Sequence variants of a minibinder against an ABM domain-containing protein

Target, ABM domain-containing protein: MTRIISSIALLSVLLSCGTGEAKRPGMCAKEPMAPDGIVRLSKIEVYPQYLDEYVKHAAEVGEVSLRTEPGVLTMYAVQEREAPCRITILETYASRAAYDRHIDSEHFRKYKQETLHMIESLELSDQLPLNPANRIDNFMQ

Starting minibinder: GLTKEEIKEIAKKLMIDLFYGAWRRFNAEKEKREKKGLPGKTLDDSKETATFFTEEEKKAFMAAKNIVQALE

Co-folded model of the target and the binder:
């Protein structure tokens, strides 16, 4: 552990400890889906030796994205029950601009920095919703 | 000389630099096509991220990945 905690960060930690429980921020308000919005499946194959570590990074980036980015509407990751290294993520971005902001965010850059060597293959596939009236928005508790 | 950790960090940095370089190039081409009204994919989604690499970039990316994994 480095001495990287700034005075502001240290104060935030102390205030959280004072309550006895840390509370995570709720979901930010979400943008409406624009005509240039993106619905995407990401199919990821992870090397087995990295699976547990990868899942932690994927969960973190997904949570931060959903809580803090108004343009990230869906980020729902699953692994195959019988082939746990095969992971699929349903991603929905409110617009192309929302997607561009997401890939430039610090939390996404950190995720890529820490996981690029863990991924054997990545396939990104844009999708057309069969029922556009039935939009899926994730919630994080 | 360089330590194992320093070599690993250099390789990780190369991986991320190659990834974002290729990704920026892809997005720039996509934007040019959209401005011109040209038909085409909004994203090339059927391929690994390495699909956006030149052959030289792909070789470098895979070599760097092998180095990181070997030093883990």
């Amino acid at each position: 552990m480095t001495r990287i905690i700034s005075s502001i960060a240290l104060l935030s930690v102390l205030l959280s400890c004072g309550t006895g429980e840390a509370k995570r921020p709720g979901m930010c308000a979400k943008e409406p889906m624009a005509p240039d919005g993106i619905v995407r499946l990401s199919k990821i194959e992870v090397y087995p030796q990295y699976l547990d570590e990868y899942v932690k990074h994927a969960a973190e980036v997904g949570e931060v994205s959903l809580r803090t980015e108004p343009g990230v509407l869906t980020m729902y990751a699953v692994q195959e029950r019988e082939a746990p290294c095969r992971i699929t993520i349903l991603e929905t971005y409110a617009s192309r601009a929302a997607y561009d902001r997401h890939i430039d965010s610090e939390h996404f850059r950190k995720y890529k920095q820490e996981t690029l060597h863990m991924i054997e293959s990545l396939e990104l596939s844009d999708q057309l919703p069969l029922n556009p009236a039935n939009r899926i928005d994730n919630f994080m508790q | 000389g360089l330590t194992k950790e320093e070599i690993k960090e250099i390789a990780k940095k190369l991986m991320i630099d190659l990834f974002y370089g290729a990704w920026r190039r892809f997005n720039a081409e996509k934007e040019k096509r959209e401005k011109k009204g040209l038909p085409g994919k909004t994203l090339d989604d059927s391929k690994e991220t390495a699909t956006f690499f030149t052959e030289e970039e792909k070789k470098a990316f895979m070599a760097a990945k092998n180095i990181v994994q070997a030093l883990e």

All structures and effects on binding were predicted by computation, and none was measured experimentally.

1. D45I changed a residue in the binder's strand whose backbone hydrogen-bonded to that of target Leu124. The design came out ahead of the starting sequence in the prediction and became the reference, the basis for further edits and comparisons. Ile45 paired with target Leu122 instead, and binder Phe26, Lys30 and Glu31 gained contacts with target Arg40, Asp126 and Arg96, respectively. Isoleucine suits strands better than aspartate does, which may have favored the shifted pairing.

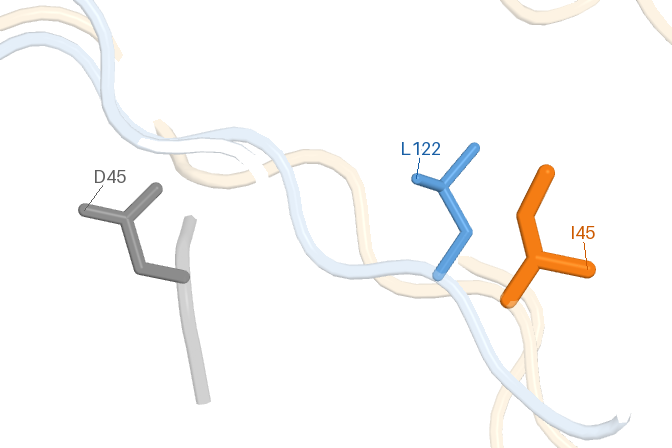
D45I near target Leu122, with the old binder laid onto the new pose, the old side chain gray, the new one orange and the target blue. Only one of the repeated predictions is pictured each time, with dashes for its possible hydrogen bonds; the text follows the consensus of the predictions, so the two can differ.

2. E72N replaced the binder's C-terminal glutamate, which lay against target His117 and hydrogen-bonded to it. Predicted stability was essentially unchanged, and the reference was kept. Asn72 only grazed target Tyr50, and the salt bridge from binder Glu31 to target Arg96 disappeared, suggesting that the lost interactions contributed little.

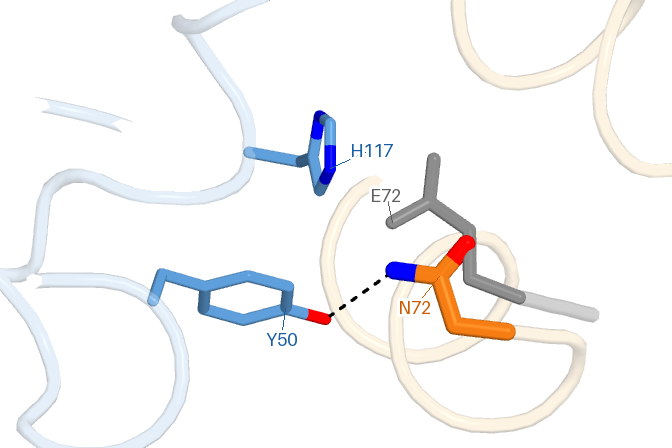
E72N beside target Tyr50 and His117.

3. I16L altered a first-helix residue that rested against target Lys112, Gln113 and Leu116. The edit was predicted to stabilize the complex and was carried forward. Leu16 still touched target Lys112 and Gln113 but not Leu116, and binder Glu9 and Glu72 also lost contacts. These losses did not explain the gain, although leucine's greater preference for helices might.

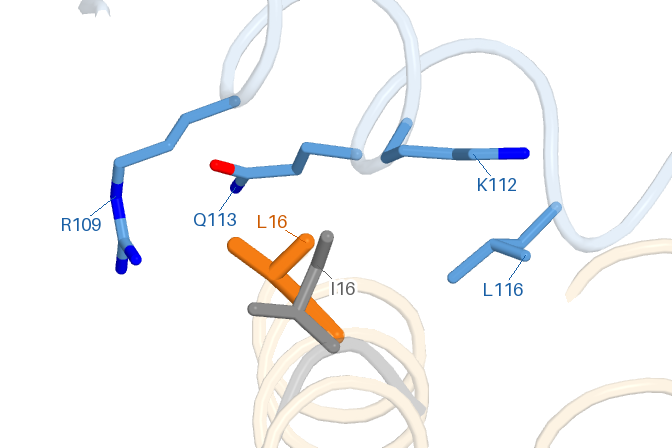
I16L among target Arg109, Lys112, Gln113 and Leu116.

4. A28K put a long, charged side chain at a first-helix position that had no lasting contact with the target. The design came out level with the reference in the prediction and was not retained. Lys28 did not engage the target either, which probably made the added charge unimportant.

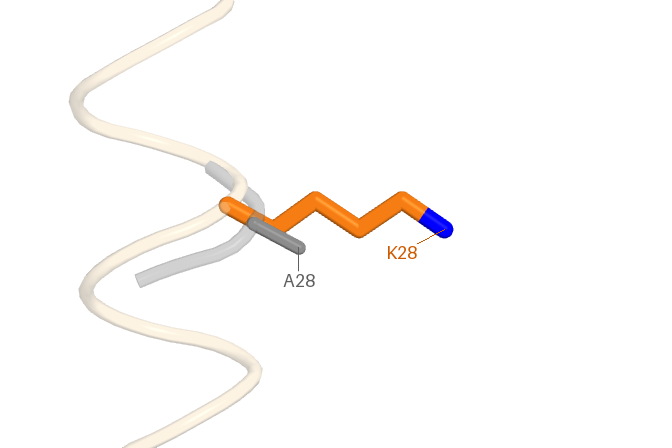
A28K, with no target residue near enough to be drawn.

5. T42F, I45M and E72Y were combined. Binder loop residue Thr42 had touched target Glu123 and Ser125, and Ile45 had paired with target Leu122. Binder Glu72 had hydrogen-bonded to target Tyr50 and His117, close to the like charge of target Glu53. The design came out behind in the prediction and was dropped. Phe42 lay against target Leu124 and Ser125, Met45 kept the strand pairing, and Tyr72 touched target Tyr50 without the former hydrogen bonds. Binder Phe26 and Asn27 parted from target Arg40 and Tyr99, so the new side chains may together have displaced the first helix.

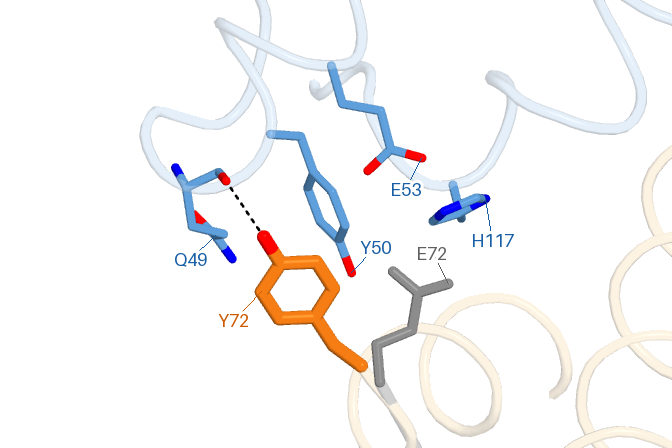
E72Y with target Gln49, Tyr50, Glu53 and His117.

6. N27Y and K30R in the first helix accompanied T42W in the loop and V68K in the second helix. On the target, the old residues had contacted, in order, Tyr99; Ile38 and Asp126; Glu123 and Ser125; and His117. The set was predicted to destabilize the complex severely and was discarded. The binder could not be placed reliably, so no new contacts could be assigned. Crowding by the aromatic rings or a charge beside target His117 were possible causes, but neither was tested alone.

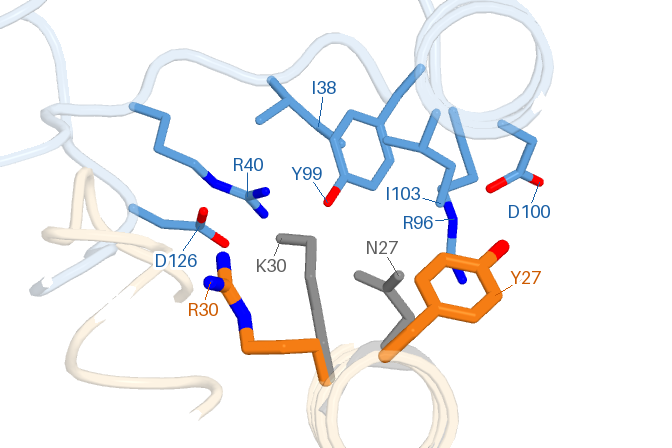
N27Y and K30R laid onto the reference pose, with target residues including Ile38, Arg96, Tyr99 and Asp126.

7. F19D, N27M and V68T spanned both helices. Binder Phe19 had nestled among target Lys112, Leu116 and Leu122, while binder Asn27 and Val68 had met target Tyr99 and His117. This design fell far behind in the prediction, and the reference stood. The model gave no trustworthy bound arrangement. Placing a carboxylate in the largely nonpolar site of Phe19 was plausibly costly, although the other edits could also have contributed.

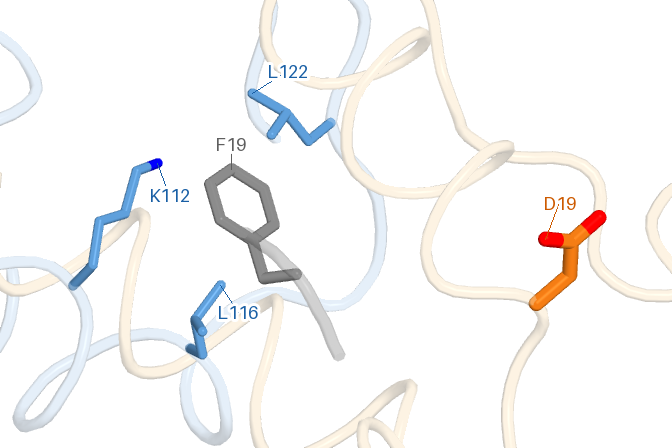
F19D laid onto the reference pose, near target Lys112, Leu116 and Leu122.

8. K65N shortened a second-helix residue that lay along target Tyr47 and His117 and hydrogen-bonded to the backbone of target Ile119. A large destabilization was predicted, and the edit was rejected. Asn65 kept only the contact with target His117, while binder Asn27 and Phe61 lost hold of target Tyr99 and Leu116. Asparagine was probably too short both to cover the aromatic rings and to reach the backbone.

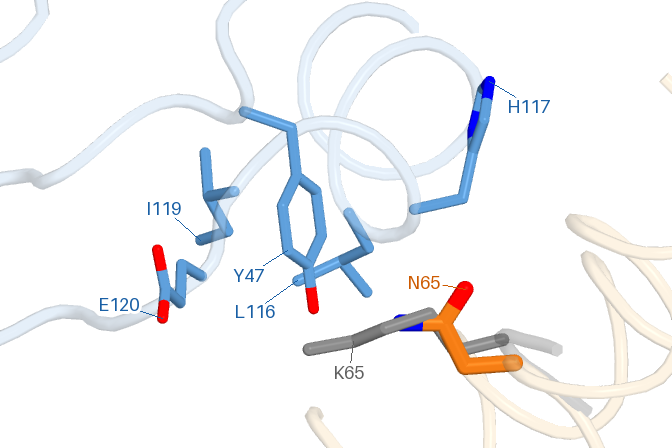
K65N with target Tyr47, Leu116, His117, Ile119 and Glu120.

9. L43F enlarged a strand residue that touched target Leu124 and paired with its backbone. The prediction showed no appreciable change, so Leu43 stayed. Phe43 preserved both interactions, although binder Lys30 no longer rested against target Asp126. Either hydrophobic side chain appeared adequate, perhaps because the backbone pairing mattered more.

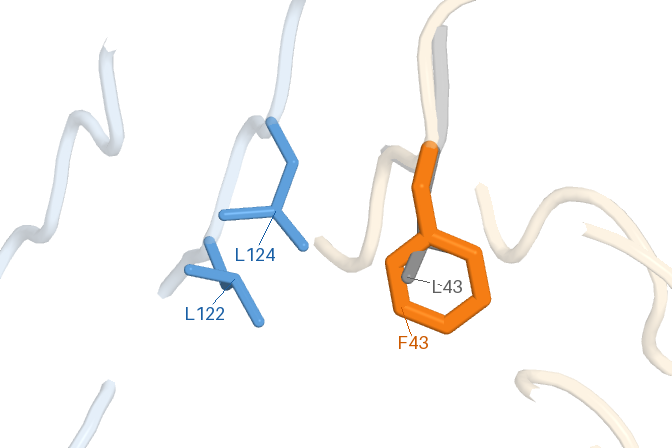
L43F beside target Leu122 and Leu124.

10. K65V substituted a branched, nonpolar residue for the lysine that contacted target Tyr47, His117 and Ile119. In the prediction the design came out behind the reference, which was kept. Val65 reached only target His117, and binder Phe26 and Asn27 lost interactions with target Arg40 and Tyr99, though binder Glu9 gained a hydrogen bond to target Gln113. As with asparagine, the likely deficit was lysine's long chain ending in a hydrogen-bond donor.

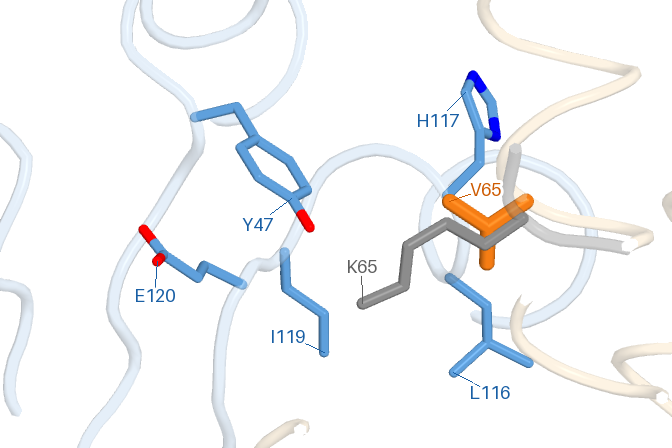
K65V with target Tyr47, Leu116, His117, Ile119 and Glu120.

11. K59A removed a second-helix charge that made no persistent contact with the target. It was predicted neither to stabilize nor to destabilize the complex and was not adopted. Ala59 likewise stayed clear of the interface. The hydrogen bond from binder Asn27 to target Tyr99 was lost, suggesting that this bond alone was dispensable.

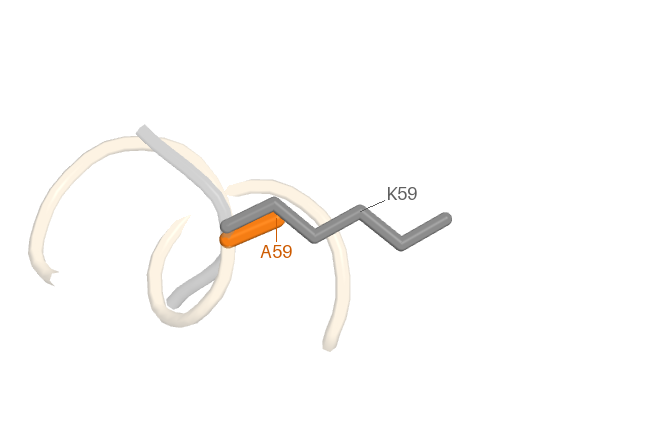
K59A, with no target residue within drawing distance.

12. K13Q and N27L in the first helix were joined by I45H in the strand. Lys13 had brushed target Gln113, Asn27 had hydrogen-bonded to target Tyr99, and Ile45 had paired with target Leu122. Together the edits were predicted to destabilize the complex, and none was kept. Gln13 gained a hydrogen bond to target Gln113, whereas Leu27 and His45 touched their partners without hydrogen bonding. Binder Phe26 and Lys30 also lost contacts. Weaker strand pairing was a possible cause, but it could not be separated from the helix changes.

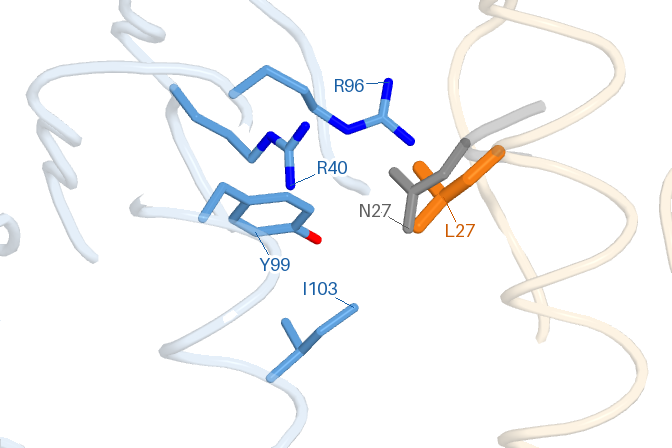
N27L among target Arg40, Arg96, Tyr99 and Ile103.

13. G40S, D44V and E72D changed the binder's loop, strand and C terminus. Gly40 had lacked a regular partner, Asp44 had skimmed target Leu122 and Glu123, and Glu72 had hydrogen-bonded to target Tyr50 and His117. The design came out ahead in the prediction and became the reference. Ser40 hydrogen-bonded to target Asp126, Val44 remained peripheral, and Asp72 kept the terminal hydrogen bonds without approaching target Glu53. Reduced charge repulsion, valine's preference for strands and the new hydrogen bond could each have helped.

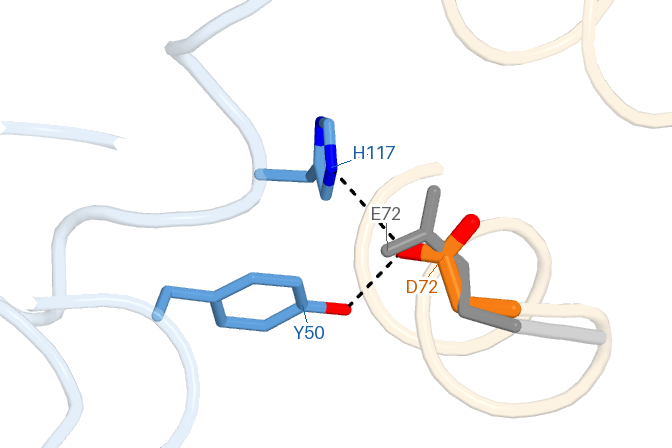
E72D beside target Tyr50 and His117.

14. E9D, W23L and K30Q in the first helix were combined with S40A in the loop. Glu9 had lightly touched target Gln113, and Trp23 had lain against target Tyr99 and Ile103, hydrogen-bonding to the former. Lys30 had touched target Ile38 and formed a salt bridge with target Asp126, also the partner of binder Ser40. The combination was predicted to stabilize the complex, and all its edits entered the reference. Leu23 settled against target Ile103 and Phe108, and Gln30 hydrogen-bonded to target Asp126, while Asp9 stayed marginal and Ala40 disengaged. Binder Phe19 and Phe26 gained contacts with target Phe108 and Leu124, and binder Arg24 formed a salt bridge with target Asp104. The smaller residue at position 23 may have let the helix sit closer, although no design isolated that edit.

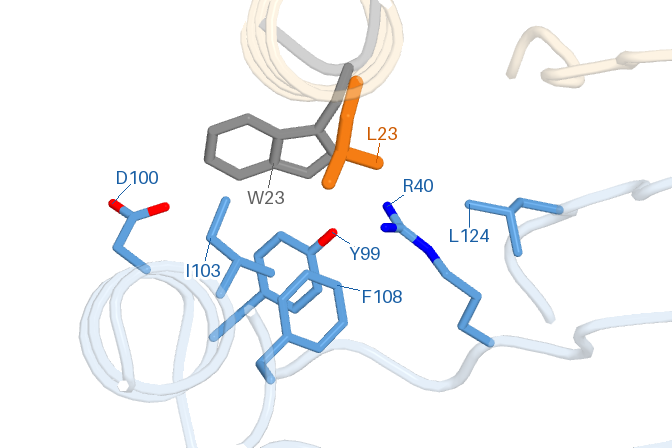
W23L with target residues including Tyr99, Ile103 and Phe108.

15. K12Q neutralized a first-helix lysine that formed a salt bridge with target Glu114. The design roughly matched the reference in the prediction, and Lys12 was retained. Gln12 hydrogen-bonded to the backbone of target Gln113, and binder Ile45 gained contact with target Leu122, which may have offset the lost ion pair.

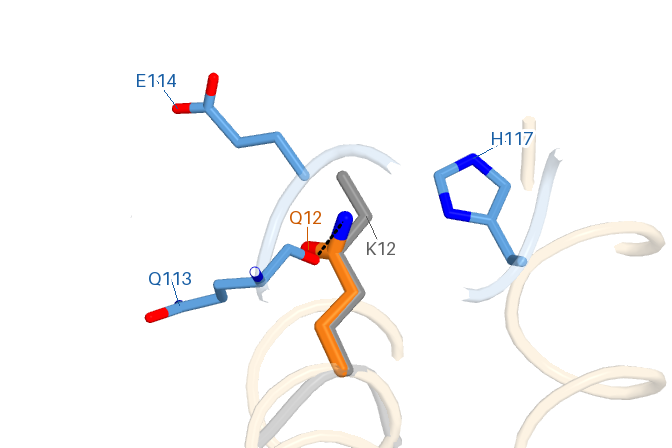
K12Q near target Gln113, Glu114 and His117.

16. D9M and F26Q in the first helix were made with I45H in the strand and S46Y just beyond it. Phe26 had rested against target Arg40 and Leu124, and Ile45 had paired with target Leu122. Asp9 had only grazed target Gln113, as Ser46 had target Glu120 and Ser121. The design came out far behind in the prediction and was set aside. Tyr46 leaned on target Ser121, but Met9 had no partner, Gln26 scarcely reached target Leu124, and His45 lost the backbone pairing. Binder Phe19 and Leu43 also lost nonpolar contacts with target Leu122 and Leu124. The edits probably loosened the strand and its hydrophobic neighbors together, though their individual shares were unknown.

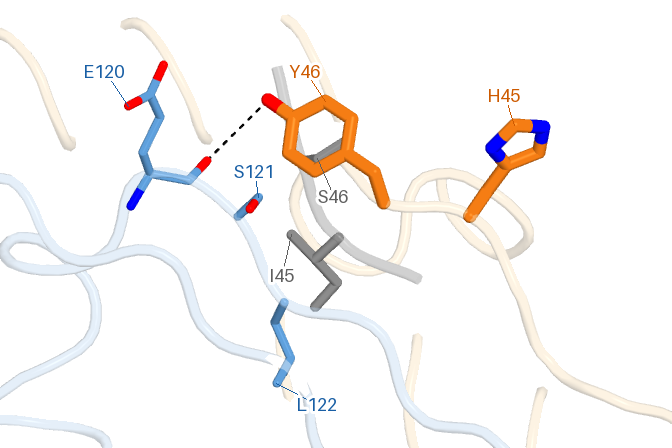
I45H and S46Y near target Glu120, Ser121 and Leu122, with the old binder laid onto the new pose.

Design 14 was the best overall. It carried E9D, I16L, W23L, K30Q, G40A, D44V, D45I and E72D, had a confidently modelled interface, and came out far ahead of the starting sequence in the prediction.

Final minibinder: GLTKEEIKDIAKKLMLDLFYGALRRFNAEQEKREKKGLPAKTLVISKETATFFTEEEKKAFMAAKNIVQALD

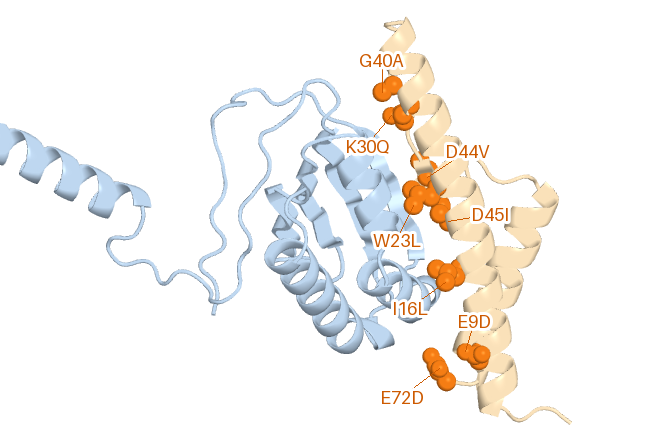
The final complex, with the target pale blue, the binder pale orange and side chains that differ from the start as orange spheres.

The predictions favored a first helix with a hydrophobic face, in which binder Met15, Leu16, Phe19, Tyr20 and Leu23 covered the target surface around Ile103, Phe108, Lys112 and Leu116. Binder Phe26 extended this face to target Arg40 and Leu124. Along its border, polar binder residues Arg24, Asn27, Gln30 and Glu34 met target Asp104, Tyr99, Asp126 and Arg96, respectively. Also favored was a short binder strand paired with target Leu122 and Leu124, with isoleucine at position 45 and leucine or phenylalanine at 43. On the second helix, binder Lys65 supplied the long hydrogen-bond donor that reached target Tyr47 and Ile119, while binder Phe61, Val68, Gln69 and the terminal Asp72 lined target Leu116, His117 and Tyr50.

The predictions argued most directly against shortening binder Lys65. On the weaker evidence of combined edits, they also disfavored charged or polar replacements for binder Phe19 and Phe26, histidine at position 45, and larger, more hydrophobic residues at position 27. The single edits at binder positions 12, 28 and 59 made little predicted difference.